# A minibinder at the loop surface of a protein repair methyltransferase

A leucine sits between a serine and a phenylalanine in a long loop of protein-L-isoaspartate O-methyltransferase from Pseudomonadota. That loop, its neighbors and a helix near the enzyme's N-terminus formed the target site for a 63-residue minibinder. All structures here were computed, and every change in binding is a model's judgment of the interface rather than a measurement.

Target sequence: MNIEKARFNMVEQQIRPWDVLDLDVLELLFVVKREAFVPAEYQSLAFADTEIPLPGDEHMLSPKMEARILQEVAVKKHENVLEIGAGSGYMAALLAYKARHVTTVEIDPALKEMAARNLAAFGVANVDVELGNGAQGWPGAAGNAQYDVIVMSGSLPVLPDSVLQQLKVGGRLFAIVGEAPVMSAQIITRVSDTAYSSAKIFETSVKALRGALTPSQFKF

Starting binder: MTMVEFLVEHVKWQDYTDKDLEILFGILLKQYGYKLSKEEFDKNFEEFKALYKKHEKERKAAE

Computed backbone of the complex, before any changes:
């Protein structure tokens, strides 16, 4: 398989048709080499329109999902980003190329090590891979960390207020909210200290983030 | 639309080998929640492969 032809086909057949039109996003997909983050046994499928398997019954997001997330959160170069669910590290790499800094949090030790290795091997320096449960947010050492962009790279039954409160004003959060078979992909913007706006982008179904609370565990 | 027809529409055009298509078929079955016996897998994979190759030929002929 010709890798660059396969990458071009992915962009033209999957990415553009799914309303990914931002030229900087599309160009980045040729720079951040997806195959560098794909497990060896799946290398020939690196550009398939599917969720590539990862260790521990986990999966990469599909290429079109990753590109669409990157476009919709609209990361700027001065911004700090939090990602929950590092997986292979590919989404963190995409975010890091546009951001000042990325913190990505992974609950699975094997995936944390995979993401760290892949990011280091690809030369992504402005990313920290943390081991832990980030499904309720990642407050940092001082307990008060704030982020310009938050990306939840798996679904959540309910989006916790604790995650929303970690957005800076003007900050954007991407999340897939609900339970199978129908979940809502949303962009939430913190418009002021006390107000949020949300936009439903599309319906989908992806595997839930490990460590996410079920509706029965939430206090309303 | 049949399961095979549905799954083939999610396969975009690449220079896949038969082995690549078999692995991809297995991934897509799991992704969309289809559970097949070994016999069902083998039969449906042959249909999937044939349909993919038919669509590939039709697309190339239209270029």
């Amino acid at each position: 398989m010709n890798i660059e032809k396969a990458r071009f086909n992915m962009v033209e057949q999957q990415i553009r048709p799914w309303d990914v039109l931002d030229l900087d996003v599309l160009e980045l997909l040729f720079v951040v080499k997806r195959e560098a983050f794909v497990p060896a046994e799946y290398q020939s499928l690196a550009f398939a329109d599917t969720e590539i398997p990862l260790p521990g019954d986990e999966h990469m997001l599909s290429p079109k999902m990753e590109a669409r997330i990157l476009q919709e959160v609209a990361v700027k170069k001065h911004e700090n980003v939090l990602e929950i669910g590092a997986g292979s590290g590919y989404m963190a790499a995409l975010l890091a190329y546009k951001a000042r800094h990325v913190t990505t949090v992974e609950i699975d030790p094997a995936l944390k090590e995979m993401a760290a290795r892949n990011l280091a091997a690809f030369g992504v320096a402005n990313v920290d891979v943390e081991l832990g449960n980030g499904a309720q947010g990642w407050p940092g050492a001082a307990g008060n960390a704030q982020y310009d962009v938050i990306v939840m790279s798996g679904s959540l039954p309910v989006l916790p207020d604790s995650v929303l409160q970690q957005l800076k004003v003007g900050g954007r959060l991407f999340a897939i909210v609900g339970e199978a078979p129908v979940m809502s992909a949303q962009i939430i913007t913190r418009v002021s200290d006390t107000a949020y706006s949300s936009a439903k982008i599309f319906e989908t179904s992806v595997k839930a983030l490990r460590g996410a609370l079920t509706p029965s565990q939430f206090k309303f | 639309m049949t399961m095979v027809e549905f799954l083939v529409e999610h396969v975009k055009w690449q220079d896949y080998t038969d082995k690549d298509l078999e692995i991809l078929f297995g991934i897509l079955l799991k992704q969309y929640g289809y559970k097949l016996s070994k016999e069902e897998f083998d039969k449906n994979f042959e249909e999937f492969k044939a349909l993919y190759k038919k669509h590939e030929k039709e697309r190339k002929a239209a270029e």

In the starting model, the binder's second helix lay across the target's Y42, L45, T50 and P53, with polar contacts to S44, E51 and D57. The binder loop preceding that helix reached the target's N-terminal helix around K5, A6, N9 and Q13. Each variant carried swaps in the binder and was compared with the current lead, the best design up to that point.

## The second helix and the target's loops

K30L+Q31R underperformed the starting design in silico. Binder K30 had formed a salt bridge with target D57, whereas leucine found no steady partner. Binder Q31 had hydrogen-bonded to target T50 and the E51 backbone, but arginine only grazed E51 and S205. Binder L24 also lost its packing against T50. The forfeited polar contacts offered a likely explanation, although the two swaps could not be separated.

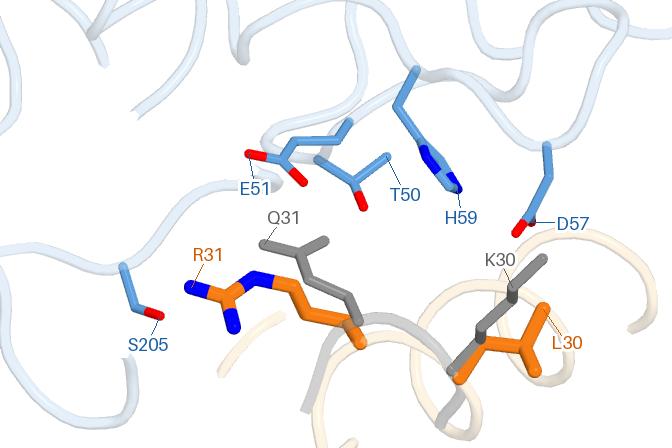
K30L+Q31R near target T50, E51 and D57, with old side chains in gray, new ones in orange and target residues in blue. Dashes in these pictures mark polar contacts in a single prediction; only those that persist from model to model count as bonds in the text.

With I23K+I27V, predicted affinity rose, and the variant became the current lead. Lysine at 23 preserved isoleucine's packing on target Y42 and L45 and added a hydrogen bond to the E41 backbone. Its hydrocarbon stem can cover a nonpolar surface while its amino group reaches a carbonyl. The smaller valine at 27 still packed on target Y42, T50 and P53, while binder Y16 came away from L45. Either swap, or both, could have supplied the gain.

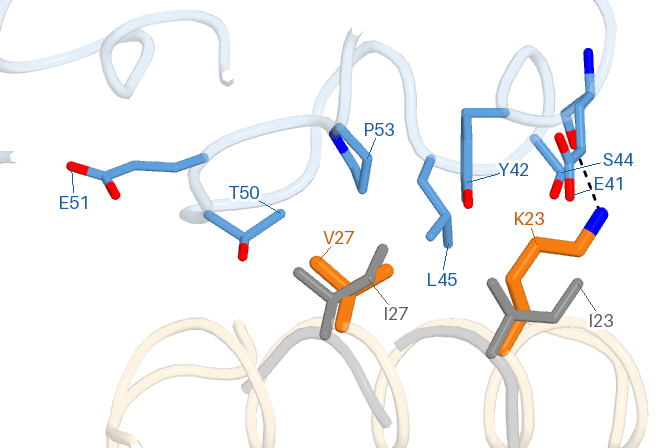
I23K+I27V beside target E41, Y42, L45, T50 and P53.

L24V brought a large predicted loss. Leucine, on the same helix, had spanned target L45 and T50; valine reached only L45. Besides being shorter, valine branches right next to the backbone, which suits helices poorly and may have disturbed how this one sat on the target.

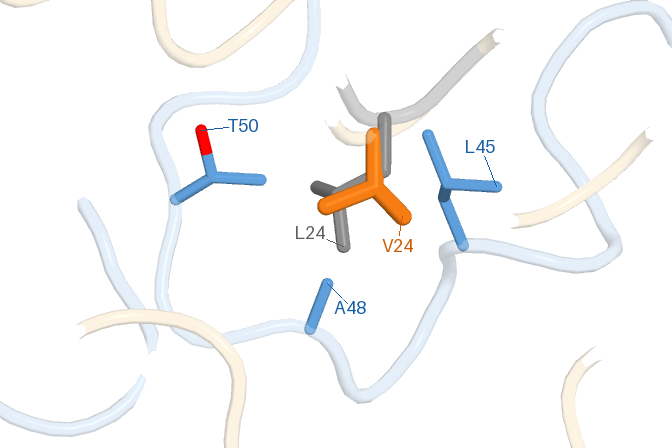
L24V with target L45, A48 and T50.

Q31A left predicted affinity essentially unchanged. Alanine gave up the hydrogen bonds to target T50 and the E51 backbone, along with the packing on E51. Elsewhere, binder K12 gained a salt bridge with target D49, and binder V27 traded T50 for L45. Either the glutamine contributed little or these adjustments made up for it. The lead retained Q31.

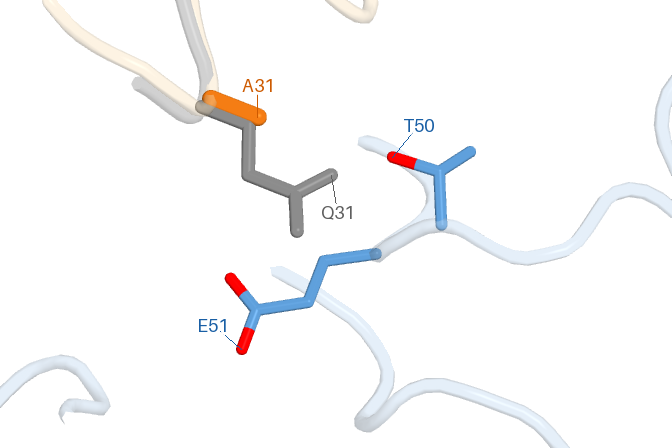
Q31A beside target T50 and E51.

## The first helix and the following loop

H10N+W13Q performed on a par with the current lead in silico and was not adopted. At position 10, in the first helix, asparagine brushed target D49 as lightly as histidine had. In the loop, binder W13 had packed on target Q13 and hydrogen-bonded to it through the backbone, while the new glutamine made only glancing contact with target N9 and Q13. The large indole ring thus appeared dispensable in this setting.

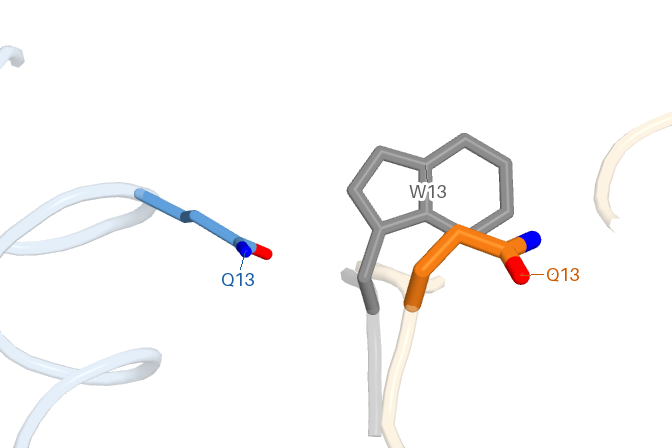
The W13Q swap beside target Q13.

## The helix face over T50 and E51

Q31R, now on its own, produced neither a predicted gain nor a loss. Arginine replaced glutamine's hydrogen bonds with a salt bridge to target E51 and a hydrogen bond to the S205 backbone. Binder K12 again paired with target D49, and binder V27 left T50. Position 31 seemed tolerant, and Q31 stayed. This cast suspicion on K30L in the earlier pair, though the lead had changed in between.

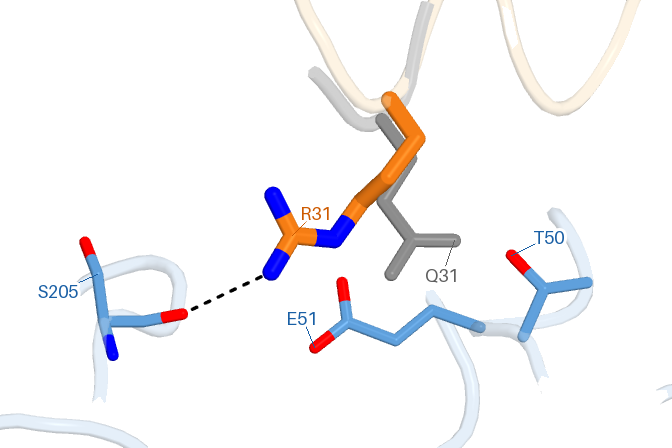
Q31R with target T50, E51 and S205.

Predicted affinity fell sharply for L24K+Q31R. The model could not place this binder with confidence, so no new contacts could be assigned. Because Q31R alone had been neutral in the same lead, L24K was the probable cause. A charged group may be hard to accommodate where leucine had rested against target L45 and T50.

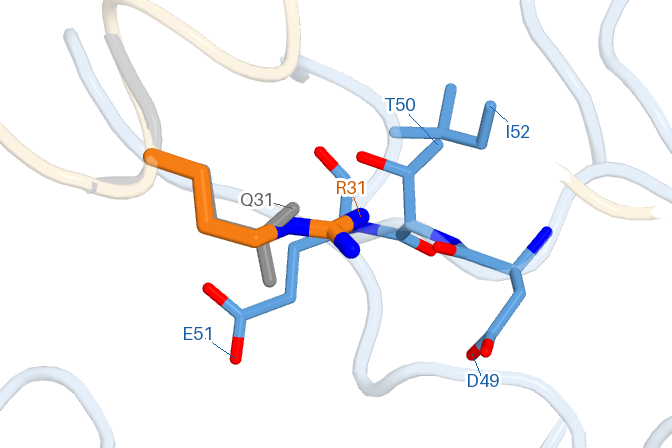
Q31R near target D49, T50, E51 and I52, with the variant superimposed on the earlier design's pose.

## Around D49 and the target's N-terminal helix

Y16L outperformed the current lead in silico and replaced it. The loop tyrosine had packed on target M1, yet leucine merely skimmed S44, so its own contacts did not explain the gain. Nearby, binder H10 now packed on target D49 and formed a backbone-to-backbone hydrogen bond with it. Binder W13 moved its backbone hydrogen bond from target Q13 to N9, and binder K12 released target Q13 and Q14. Removing the tyrosine may have let this stretch settle more favorably.

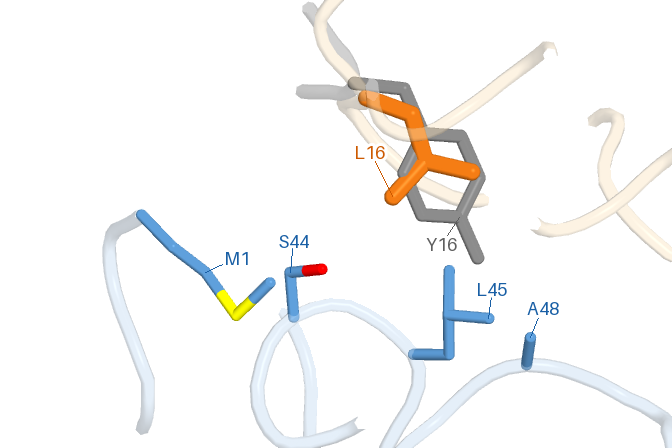
Y16L among target M1, S44, L45 and A48.

H10F made no appreciable difference to predicted affinity, and histidine stayed. Phenylalanine still packed on target D49, but the backbone hydrogen bond disappeared. That bond was apparently not essential when another ring occupied the position.

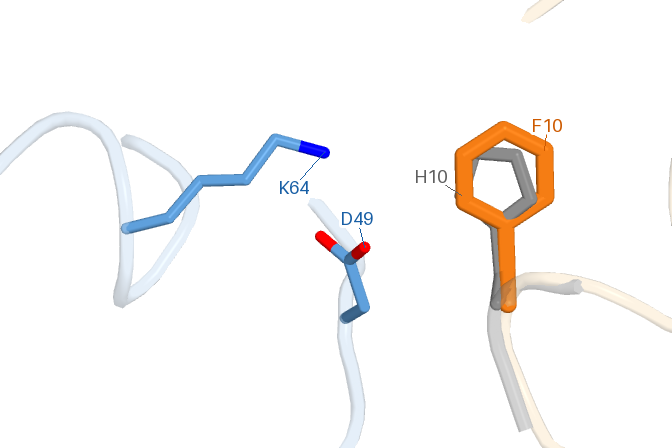
H10F near target D49 and K64.

E63P resulted in a predicted loss. The binder's C-terminal glutamate had formed a salt bridge with target K5, and proline made no lasting contact. Binder D15 also paired with K5 in the lead, suggesting that this lysine favors acidic surroundings, even when a flexible chain end helps provide them.

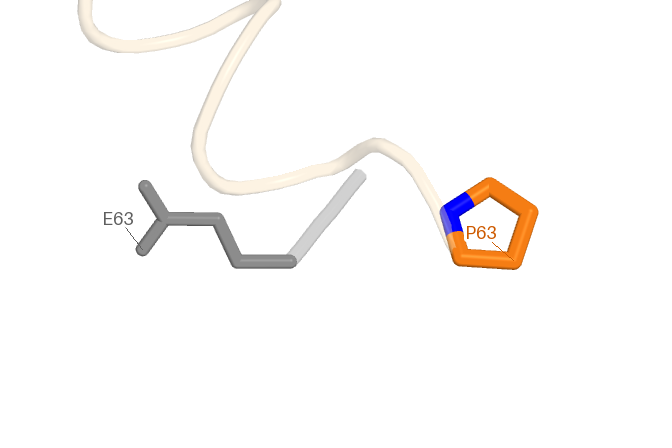
E63P, with the old binder superimposed on the new pose and no target residue near enough to be drawn.

## The helix face over S44, L45 and T50

D20L drastically underperformed in silico. Aspartate, early in the second helix, had hydrogen-bonded to target S44; with leucine there, no reliable binding pose emerged. Leucine is similar in shape but has no side-chain oxygen to accept a hydrogen bond, so this polar contact probably helped to position the helix.

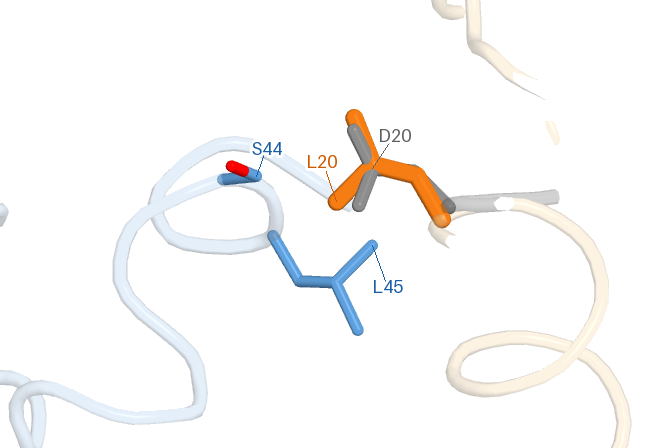
D20L beside target S44 and L45.

L24A delivered a predicted gain and became the current lead. Leucine had by now been packing on target L45, A48 and T50, whereas alanine touched just L45. Binder L28 took up packing on T50 and binder V27 gained contact with Y42, although binder Q31 lost its hydrogen bond to T50.

Since valine had also shed T50 and fared badly in an earlier lead, side-chain length alone could not explain position 24. Alanine is small, unbranched and favorable to helices, and may have allowed a close fit that valine hindered.

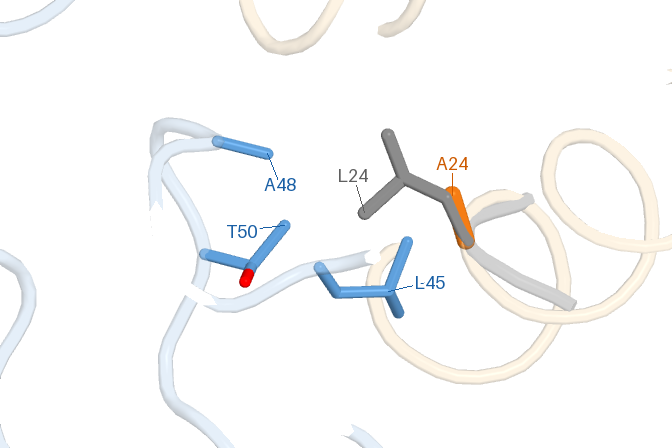
L24A with target L45, A48 and T50.

For L28V+E63Q, predicted affinity fell steeply. Valine scarcely reached target T50, on which leucine had packed, and neutral glutamine lost the salt bridge to target K5. Binder D15 lost K5 too, and binder Q14 left target A6 for A48. New hydrogen bonds between binder H10 and target D49 evidently did not compensate. The result fitted the earlier loss at position 63, but each swap's share remained unknown.

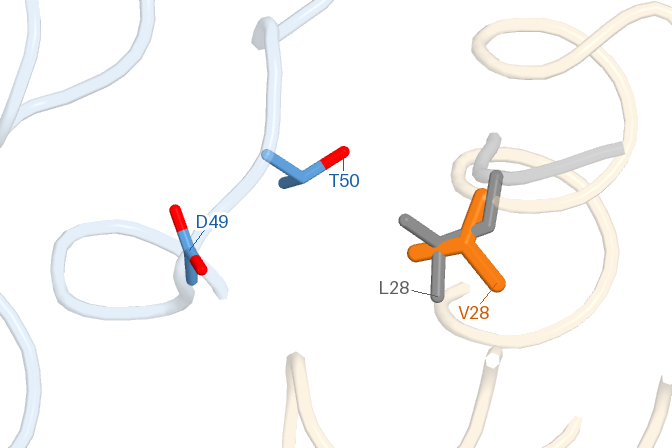
The L28V swap near target D49 and T50.

## The surface around Y42

K23L matched the current lead in silico, so lysine was retained. Leucine kept the packing on target Y42 and L45 without the hydrogen bond to the E41 backbone. Covering those side chains seemed to matter more than the bond, a reason for caution in crediting lysine with the earlier paired gain.

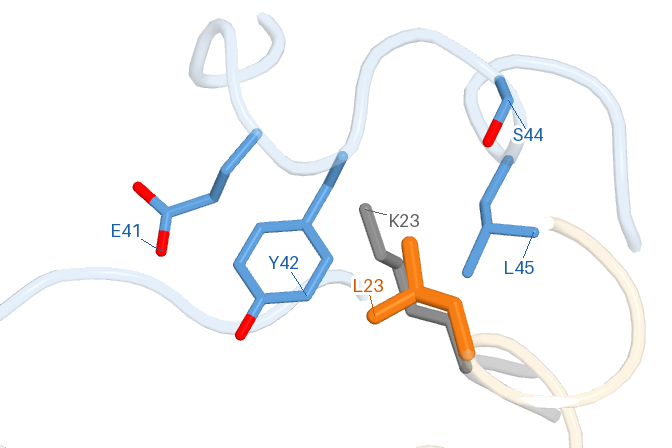
K23L beside target E41, Y42, S44 and L45.

A large predicted loss followed H10K+V27I. Isoleucine packed on target Y42 and P53 just as valine had. Lysine kept histidine's contacts with target D49 and added a salt bridge, but also brought its positive charge close to target K64. Binder W13 gained packing on target N9, while binder Q14 and D15 lost their hold on target A6 and K5. Charge repulsion or the extra bulk at 27 could have shifted the binder; neither was isolated.

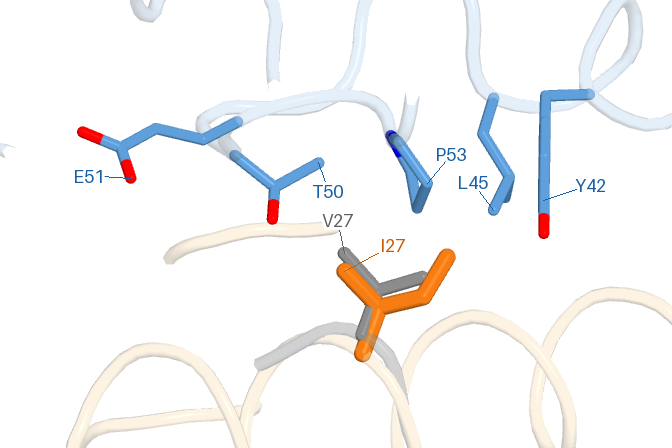
The V27I swap with target Y42, L45, T50, E51 and P53.

## The rim at S44 and the contact with K5

Predicted affinity held steady with L16F, which was not carried forward. Leucine had lightly touched target S44 and L45. Phenylalanine did likewise and also brushed A48, while binder V27 gained packing on L45. An aromatic ring was therefore tolerated, hinting that tyrosine's drawback had been its hydroxyl or its placement near target M1.

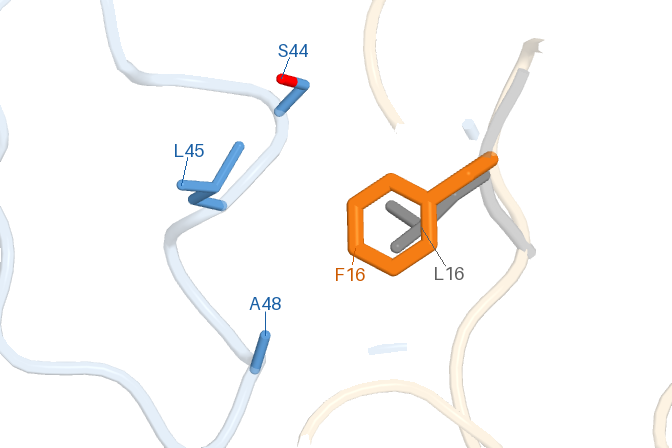
L16F near target S44, L45 and A48.

D20E+E63I fell far below the current lead in predicted affinity. Glutamate still packed on target S44 but no longer hydrogen-bonded to it, and isoleucine could not maintain the salt bridge with target K5. Binder V27 gained packing on L45, to no evident benefit. One extra methylene may have carried the carboxylate past S44, although the change at 63 could also account for much of the loss.

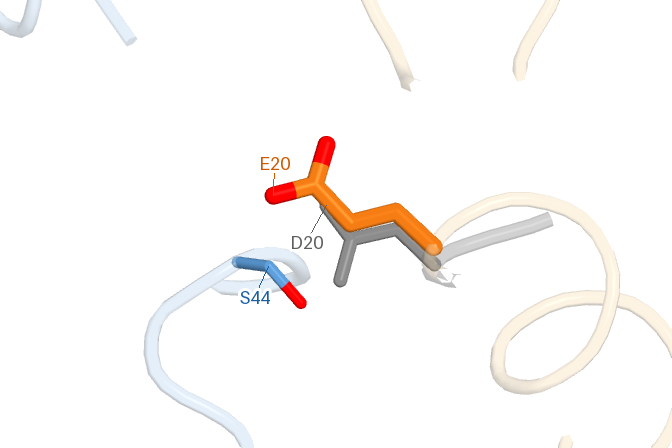
The D20E swap beside target S44.

## The assembled interface

The best design overall was the lead established by L24A, carrying Y16L+I23K+L24A+I27V. It far outperformed the starting binder in silico, and its interface was predicted with confidence.

Final binder: MTMVEFLVEHVKWQDLTDKDLEKAFGVLLKQYGYKLSKEEFDKNFEEFKALYKKHEKERKAAE

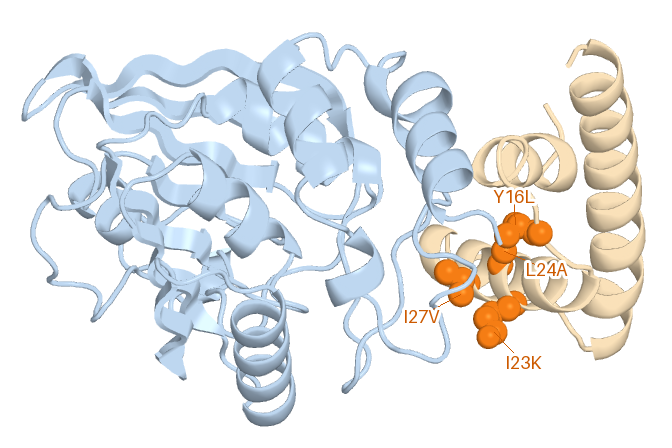
The whole final complex, with the target in pale blue, the binder in pale orange and the side chains that differ from the start as orange spheres.

## What the target asks of a binder

The predictions favored a helix fitted closely over target Y42, L45, T50 and P53. At binder position 23, lysine or leucine supplied the hydrocarbon to cover Y42 and L45. Position 24 did best with alanine, and valine and probably lysine are to be avoided there. Valine at 27 and leucine at 28 completed the packing, though both were varied only in pairs.

Around this patch, the models favored a short acidic side chain at binder position 20 for target S44, and an acid at 63, alongside D15, for target K5. Every variant that replaced D20 or E63 lost predicted affinity. Binder K30, facing target D57, and Q14, against target A6 and F47, also appeared worth preserving, on less direct evidence.

Leucine or phenylalanine was preferred to tyrosine at binder position 16. Positions 10, 13 and 31 allowed more freedom, though lysine at 10 warrants caution near target K64. Overall, the predictions favored side chains that let the helix and loop sit well together, and an added salt bridge was no guarantee of a gain.